The binder covers an exposed β-strand of its target, a transcriptional regulator, together with the loops and helices beside it. Such a strand offers backbone hydrogen bonds to a partner that lies alongside.

Target sequence: MPFSEGLEVVQFRDPWWITMWWPEGAVSGGPQKIVIEAAPDAPPGDVARGISTTVLRRLDLAEAVKKAQETAPASPPWRAEEGRLVELAALAGRLLGGEGVSERYLSVLCLTYRDLVDKGVQAPVPWLAERLGRKPDSVKDHLKKARREGLLTSRAGRAGGDLGERAREALEGVEGLPEEVTPTEG

Starting minibinder, 68 residues: SDADRKTLPLPFKLADGEEKVFTLDPSRPRGEYEQRDDGLVLRVRVKFNENGNIVSLELTIFDEDDLQ

Co-folded model of the target and the binder:
């Protein structure tokens, strides 16, 4: 599949299997999905009693995160890009201050937002809001405007989007766009 | 308590296969989720057996902005 399976950590609380899952990328916190279901060979009588609050209390999120981090890459994908992402946000902020909510500003905002999402930043809108000195709702409104204007597409049921042709053209006119970090070839 | 041993481990009722979505209070301690400074949404899905006991529980944690 074009999207990776991610990382799984399993805890066993007889007769229950607890599967905890993180999407592909670095582990920065708790799992994004937790599934509790009967172990394959669990006695039917034990399963019939159901999942109790004791099972939930015995769930060890801290241990699961530790194990996931030991399996995951040493640093998250976005950390190698962090300097560039900060520079993009700073550029967006300068355009916002100088031009207001212009097509150039929106195009740099969309580029930054797309890259934050694609690199696995968990909270892109608050991240941008902080660096722009704006409320998160303002950034959301700007992204909605960008989508209405065709600068950013939508991804059904998922955050992010792709740059529209207008955004790509506007970006050609923006000076000071930082270079994307290219992985070293093997 | 003893009442909690045989009932839903959550503070609400769900039908079989039903999904319920909650926005988590950002002011509460988040433990292993504290690096997420935005609103968090919990999606809960359950499966029951014939006796009304939960035999499958699925929790998905989303960024509030991902629910568009």

All structures and binding outcomes here are predicted by a model, and none comes from an experiment.

At the start, L57, L59 and I61 in the binder's fifth strand form backbone hydrogen bonds with target I36, I34 and Q32, while binder E58 makes a salt bridge to target K33. Each trial edits the parent sequence, the best design so far, and is judged against it.

## Trial 1: Y33H+L59F+D63N

Binder Y33, in the third strand, rests on target G30 and P31. In the fifth strand, L59 lies against target I34 and D63 has no stable partner. The variant comes out behind in the prediction and is dropped.

F59 preserves the leucine's contacts, but H33 loses the tyrosine's, including a hydrogen bond, and the binder shifts. That loss may be responsible, although the edits cannot be separated.

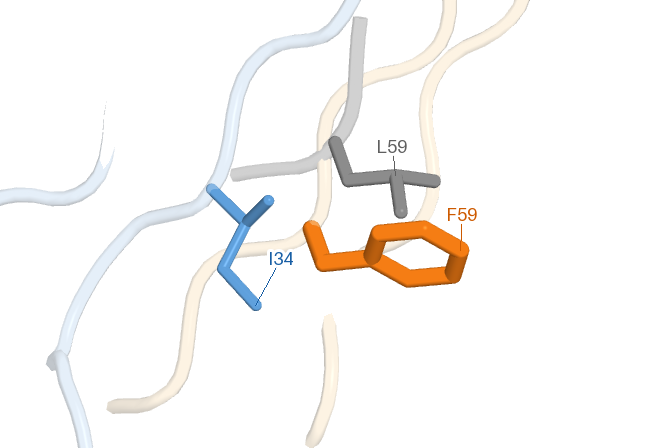
L59F beside target I34, with the old side chain gray, the new one orange and target residues blue. Only one of the repeated predictions is pictured each time, with dashes for its possible hydrogen bonds; the description keeps to bonds found in a majority of the models.

## Trial 2: L14D

Binder L14, in the first strand, makes no lasting target contact. With aspartate there, the design is more likely to bind, by the model, and becomes the parent sequence.

D14 finds no partner either, but the binder moves: its L8 gains target L56, its K13 reaches target G30, and its E32 loses contacts. Any benefit appears indirect.

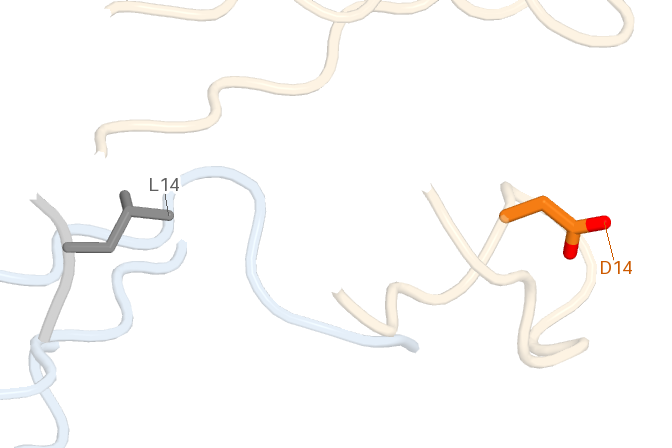
L14D, with no target residue near enough to show.

## Trial 3: D4S+N49F+T60S

In the binder's loops, D4 has no stable target contact and N49 hydrogen-bonds to the backbone of target A48. Fifth-strand T60 grazes target Q32 and K33. A weaker binder is expected, so the edits are discarded.

S4 and S60 behave much as before, while F49 leans on target A48. Its ring cannot supply the amide's hydrogen bond, a plausible cost that is not isolated here.

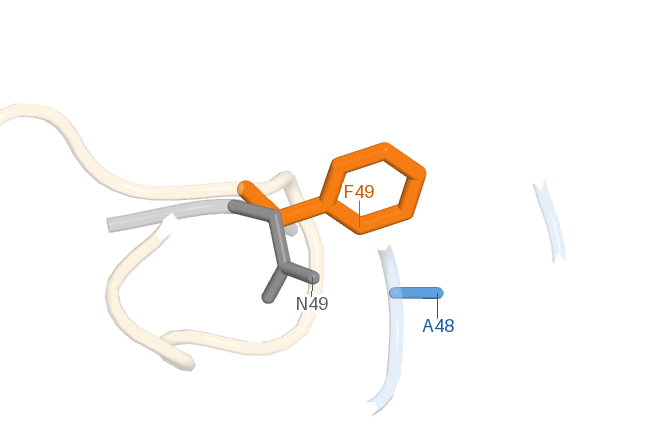
N49F next to target A48.

## Trial 4: L8F+E58Q+L59N

Binder L8, in the first strand, nestles against target I51, S52 and L56. Binder E58 meets target K33 and V35, and binder L59 pairs with target I34. This combination falls far behind in the prediction and is rejected.

The model cannot place the binder reliably, so new contacts are unknown. A bulkier residue 8, a lost salt bridge or a polar residue 59 could each contribute.

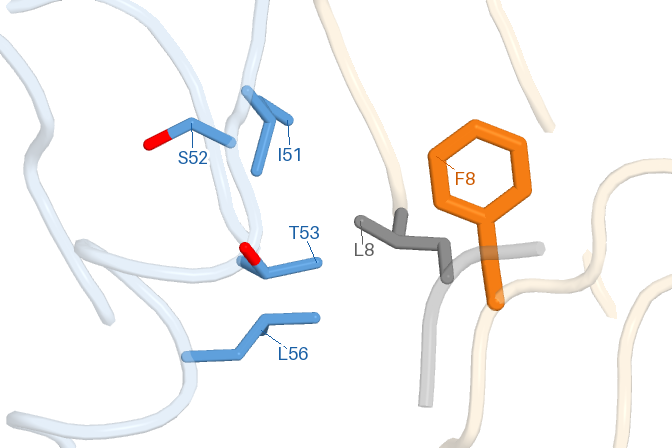
L8F overlaid on the earlier pose, with target I51, S52, T53 and L56.

## Trial 5: F62Y

Binder F62, in the fifth strand, has no consistent target partner. The prediction is essentially unchanged, and the parent sequence stays.

Y62 reaches target A156, and binder D65 meets target R147. Added contacts need not improve a design.

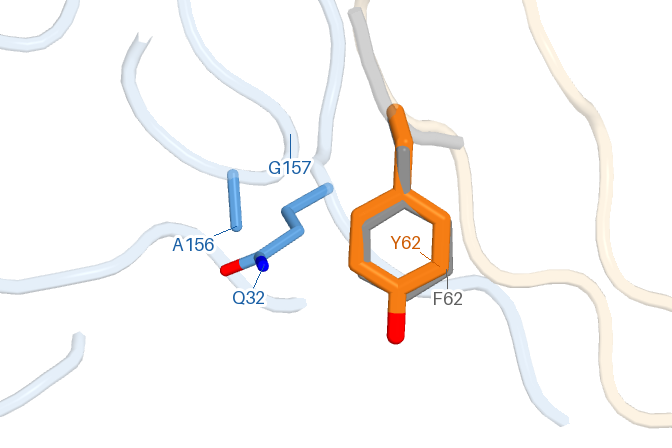
F62Y with target Q32, A156 and G157.

## Trial 6: L8R

Arginine replaces the binder leucine that contacts target I51, S52 and L56. By the model, the variant is much less likely to bind, and L8 is retained.

R8 only brushes target T53, and the binder shifts. A charged side chain probably suits this largely hydrophobic patch poorly.

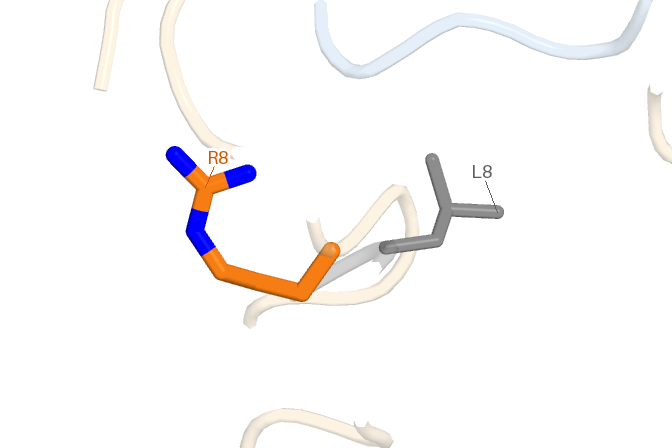
L8R, with no target residue within drawing range.

## Trial 7: L57F

Binder L57, in the fifth strand, both hydrogen-bonds to target I36 and rests against it. The variant comes out level in the prediction and is not adopted.

F57 keeps both interactions, and binder L10 gains target I34. The site seems to tolerate a larger hydrophobic group without rewarding it.

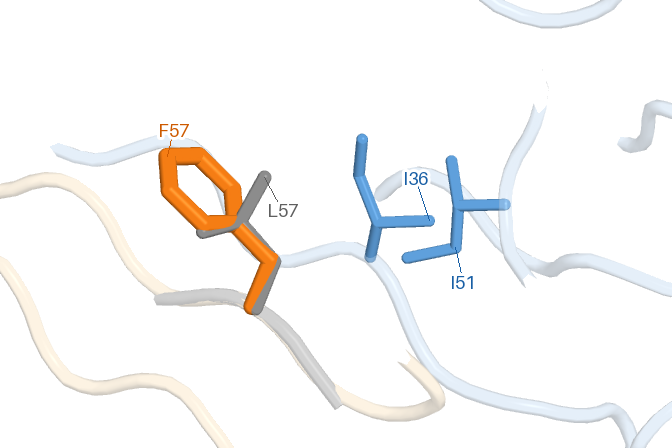
L57F beside target I36 and I51.

## Trial 8: L8K

Lysine now takes the place of binder L8 at target I51, S52 and L56. The result is expected to be a far weaker binder and is set aside.

K8 lies against target T53 in a shifted pose. As with arginine, the leucine's hydrophobic contacts disappear, and gains elsewhere apparently cannot compensate.

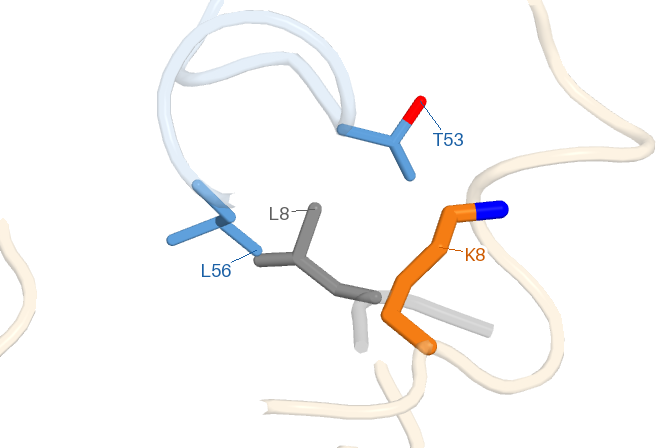
L8K with target T53 and L56.

## Trial 9: K13M+S56R+D65A

The binder's first-strand K13 touches target G30, its fifth-strand S56 skims target I36, E37 and I51, and its loop residue D65 has no stable partner. The variant comes out ahead in the prediction, and all three edits carry forward.

M13 adds target L61 and V65, R56 forms a salt bridge with target E37, and A65 remains unengaged. Binder P11 also gains target L59. Hydrophobic burial and charge pairing may both help, but neither is tested alone.

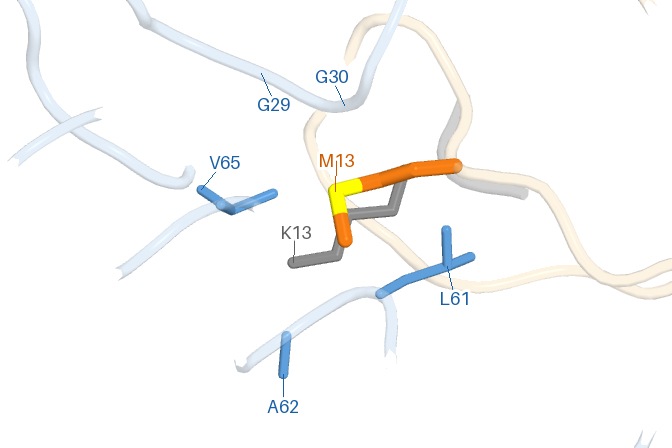
K13M among target G29, G30, L61, A62 and V65.

## Trial 10: T60N

Binder T60, in the fifth strand, makes only glancing contact with target Q32 and K33. The model finds the edited design more likely to bind, so N60 joins the parent sequence.

Asparagine settles against target K33. Its slightly longer polar side chain may fit this polar neighbour better.

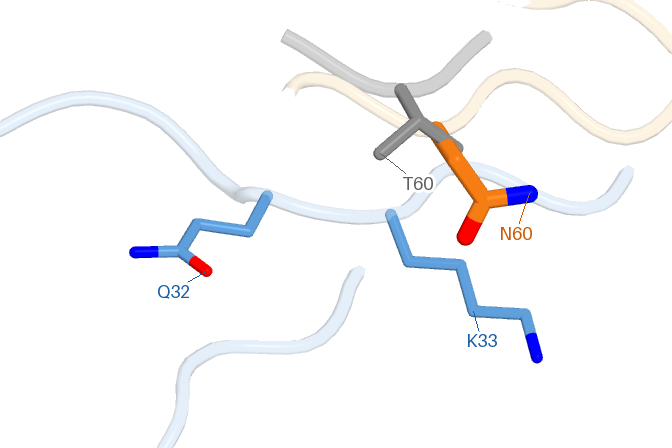
T60N beside target Q32 and K33.

## Trial 11: E18D

Binder E18, in the second strand, lacks a regular target contact. Predicted binding stays about the same, and E18 remains.

D18 forms a salt bridge with target K140. Such pairs compete with water, which may explain the lack of gain.

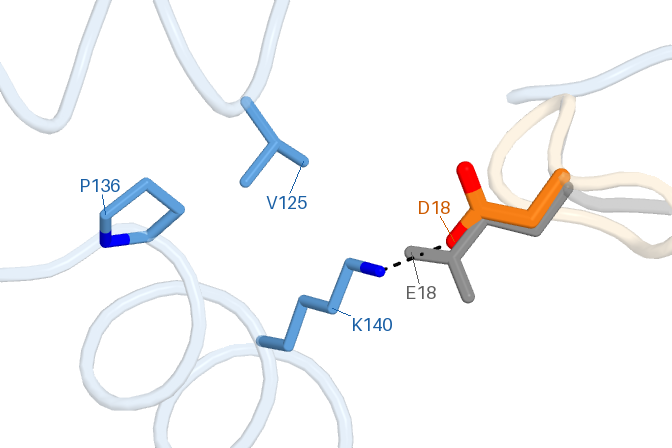
E18D with target V125, P136 and K140.

## Trial 12: F12H

Binder F12, in the first strand, just reaches target L61. Histidine leaves the design far behind in the prediction, so F12 is kept.

H12 makes the same light contact, and the interface does not explain the drop. The phenylalanine may instead support the binder's own fold.

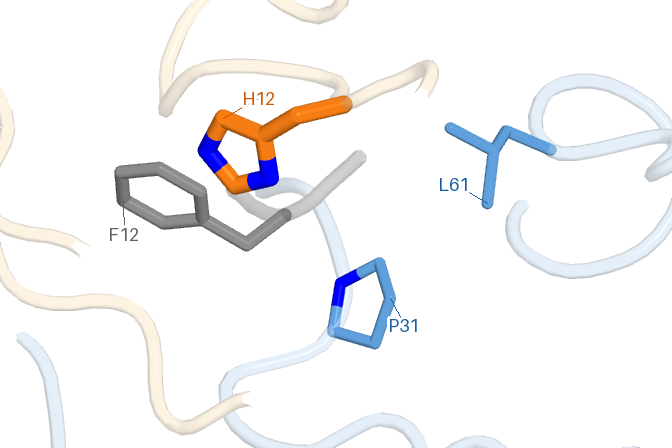
F12H near target P31 and L61.

## Trial 13: I61F

Binder I61, in the fifth strand, shares a backbone hydrogen bond with target Q32. A much weaker binder is predicted, and the edit is discarded.

F61 keeps that bond and adds packing with target Q32 and I34, so the contacts give no clear cause. Perhaps the ring is too bulky here.

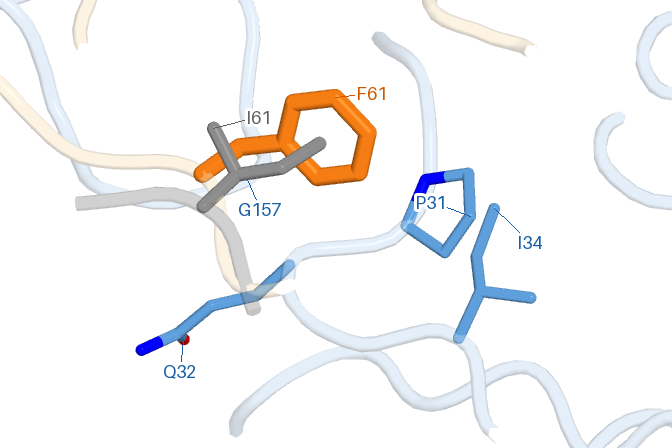
I61F with target P31, Q32, I34 and G157.

## Trial 14: L10H

Binder L10, in the first strand, leans on target L56. The variant is far less likely to bind, by the model, and the parent sequence stands.

H10 has no lasting target contact, the binder moves, and its P9, P11 and M13 lose contacts too. A polar residue here seems to unsettle the whole strand.

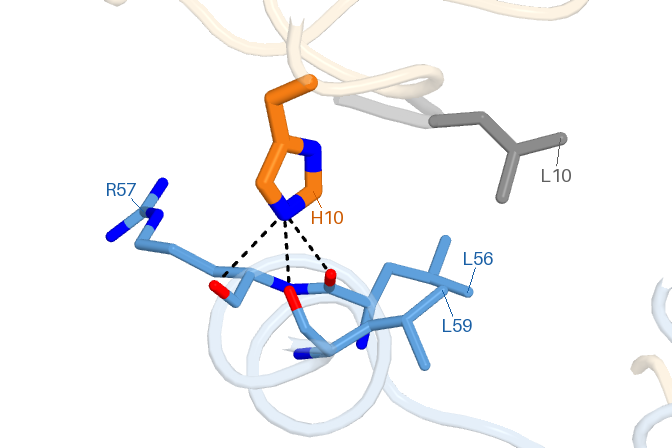
L10H beside target L56, R57 and L59.

## Trial 15: P9E

Binder P9, also in the first strand, sits against target T53. Glutamate comes out ahead in the prediction and is carried forward.

E9 merely grazes target L56, while the binder shifts and its D63 meets target S154. Removing proline may relax the strand's backbone, though the contacts do not settle this.

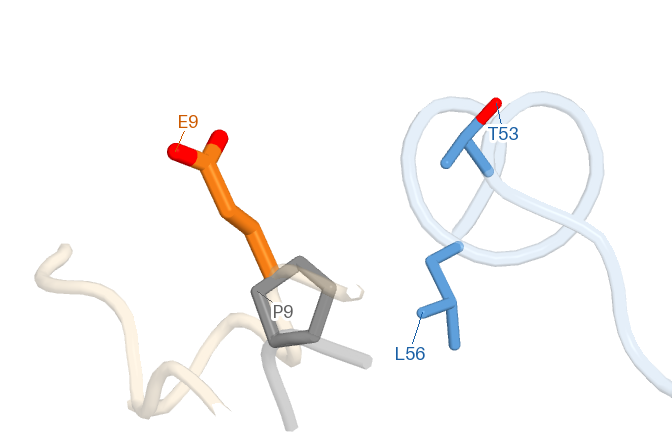
P9E with target T53 and L56.

## Trial 16: D38Q

Binder D38, in a loop, lightly contacts target K144. The prediction hardly moves, and the edit is not kept.

Q38 has no stable target partner, suggesting that the old contact matters little.

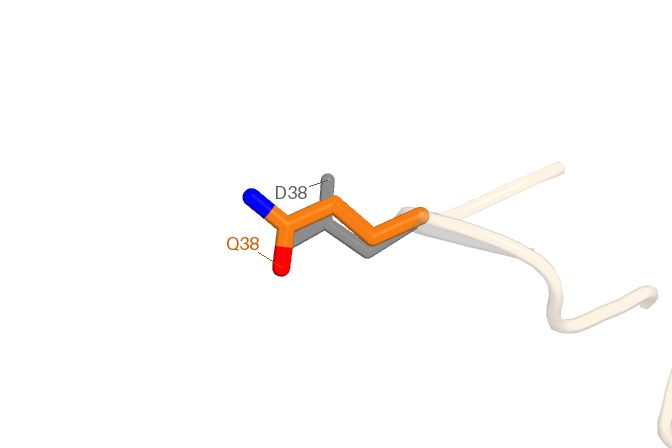
D38Q, with no target residue close enough to appear.

## What the target wants

The best design carries P9E+K13M+L14D+S56R+T60N+D65A. It is expected to be a far stronger binder than the start, and its interface is modelled with confidence.

Final sequence: SDADRKTLELPFMDADGEEKVFTLDPSRPRGEYEQRDDGLVLRVRVKFNENGNIVRLELNIFDEADLQ

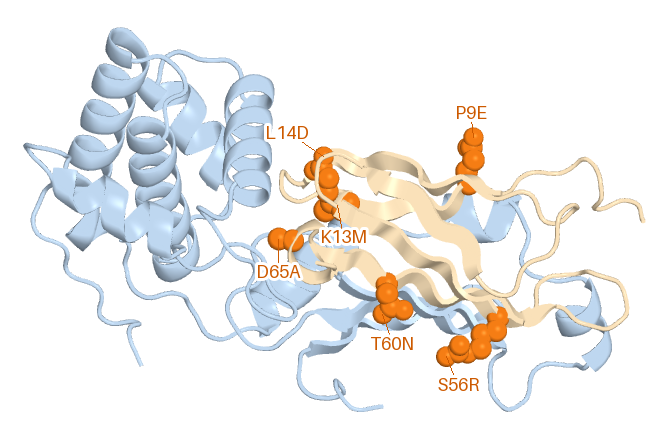
The final complex, with the target pale blue, the binder pale orange and the changed side chains as orange spheres.

The predictions favor a binder strand whose L57, L59 and I61 pair with the backbone of target I36, I34 and Q32. Between and beside them, they favor polar side chains: R56 facing target E37, and E58 and N60 facing target K33. In the preceding binder loop, N49 and N53 hydrogen-bond to target A48.

They also favor a first strand that presents nonpolar L8, P11 and M13 to target L56, L59, L61 and V65, with binder L10 and F12 preserved. Acidic residues at binder positions 9 and 14 help, apparently indirectly.

The changes to avoid, by the model, are a positive charge at binder position 8, histidine at 10 or 12, and phenylalanine at 61, although position 57 tolerates that ring. Extra contacts with target K140, R147 or A156 bring no clear predicted gain.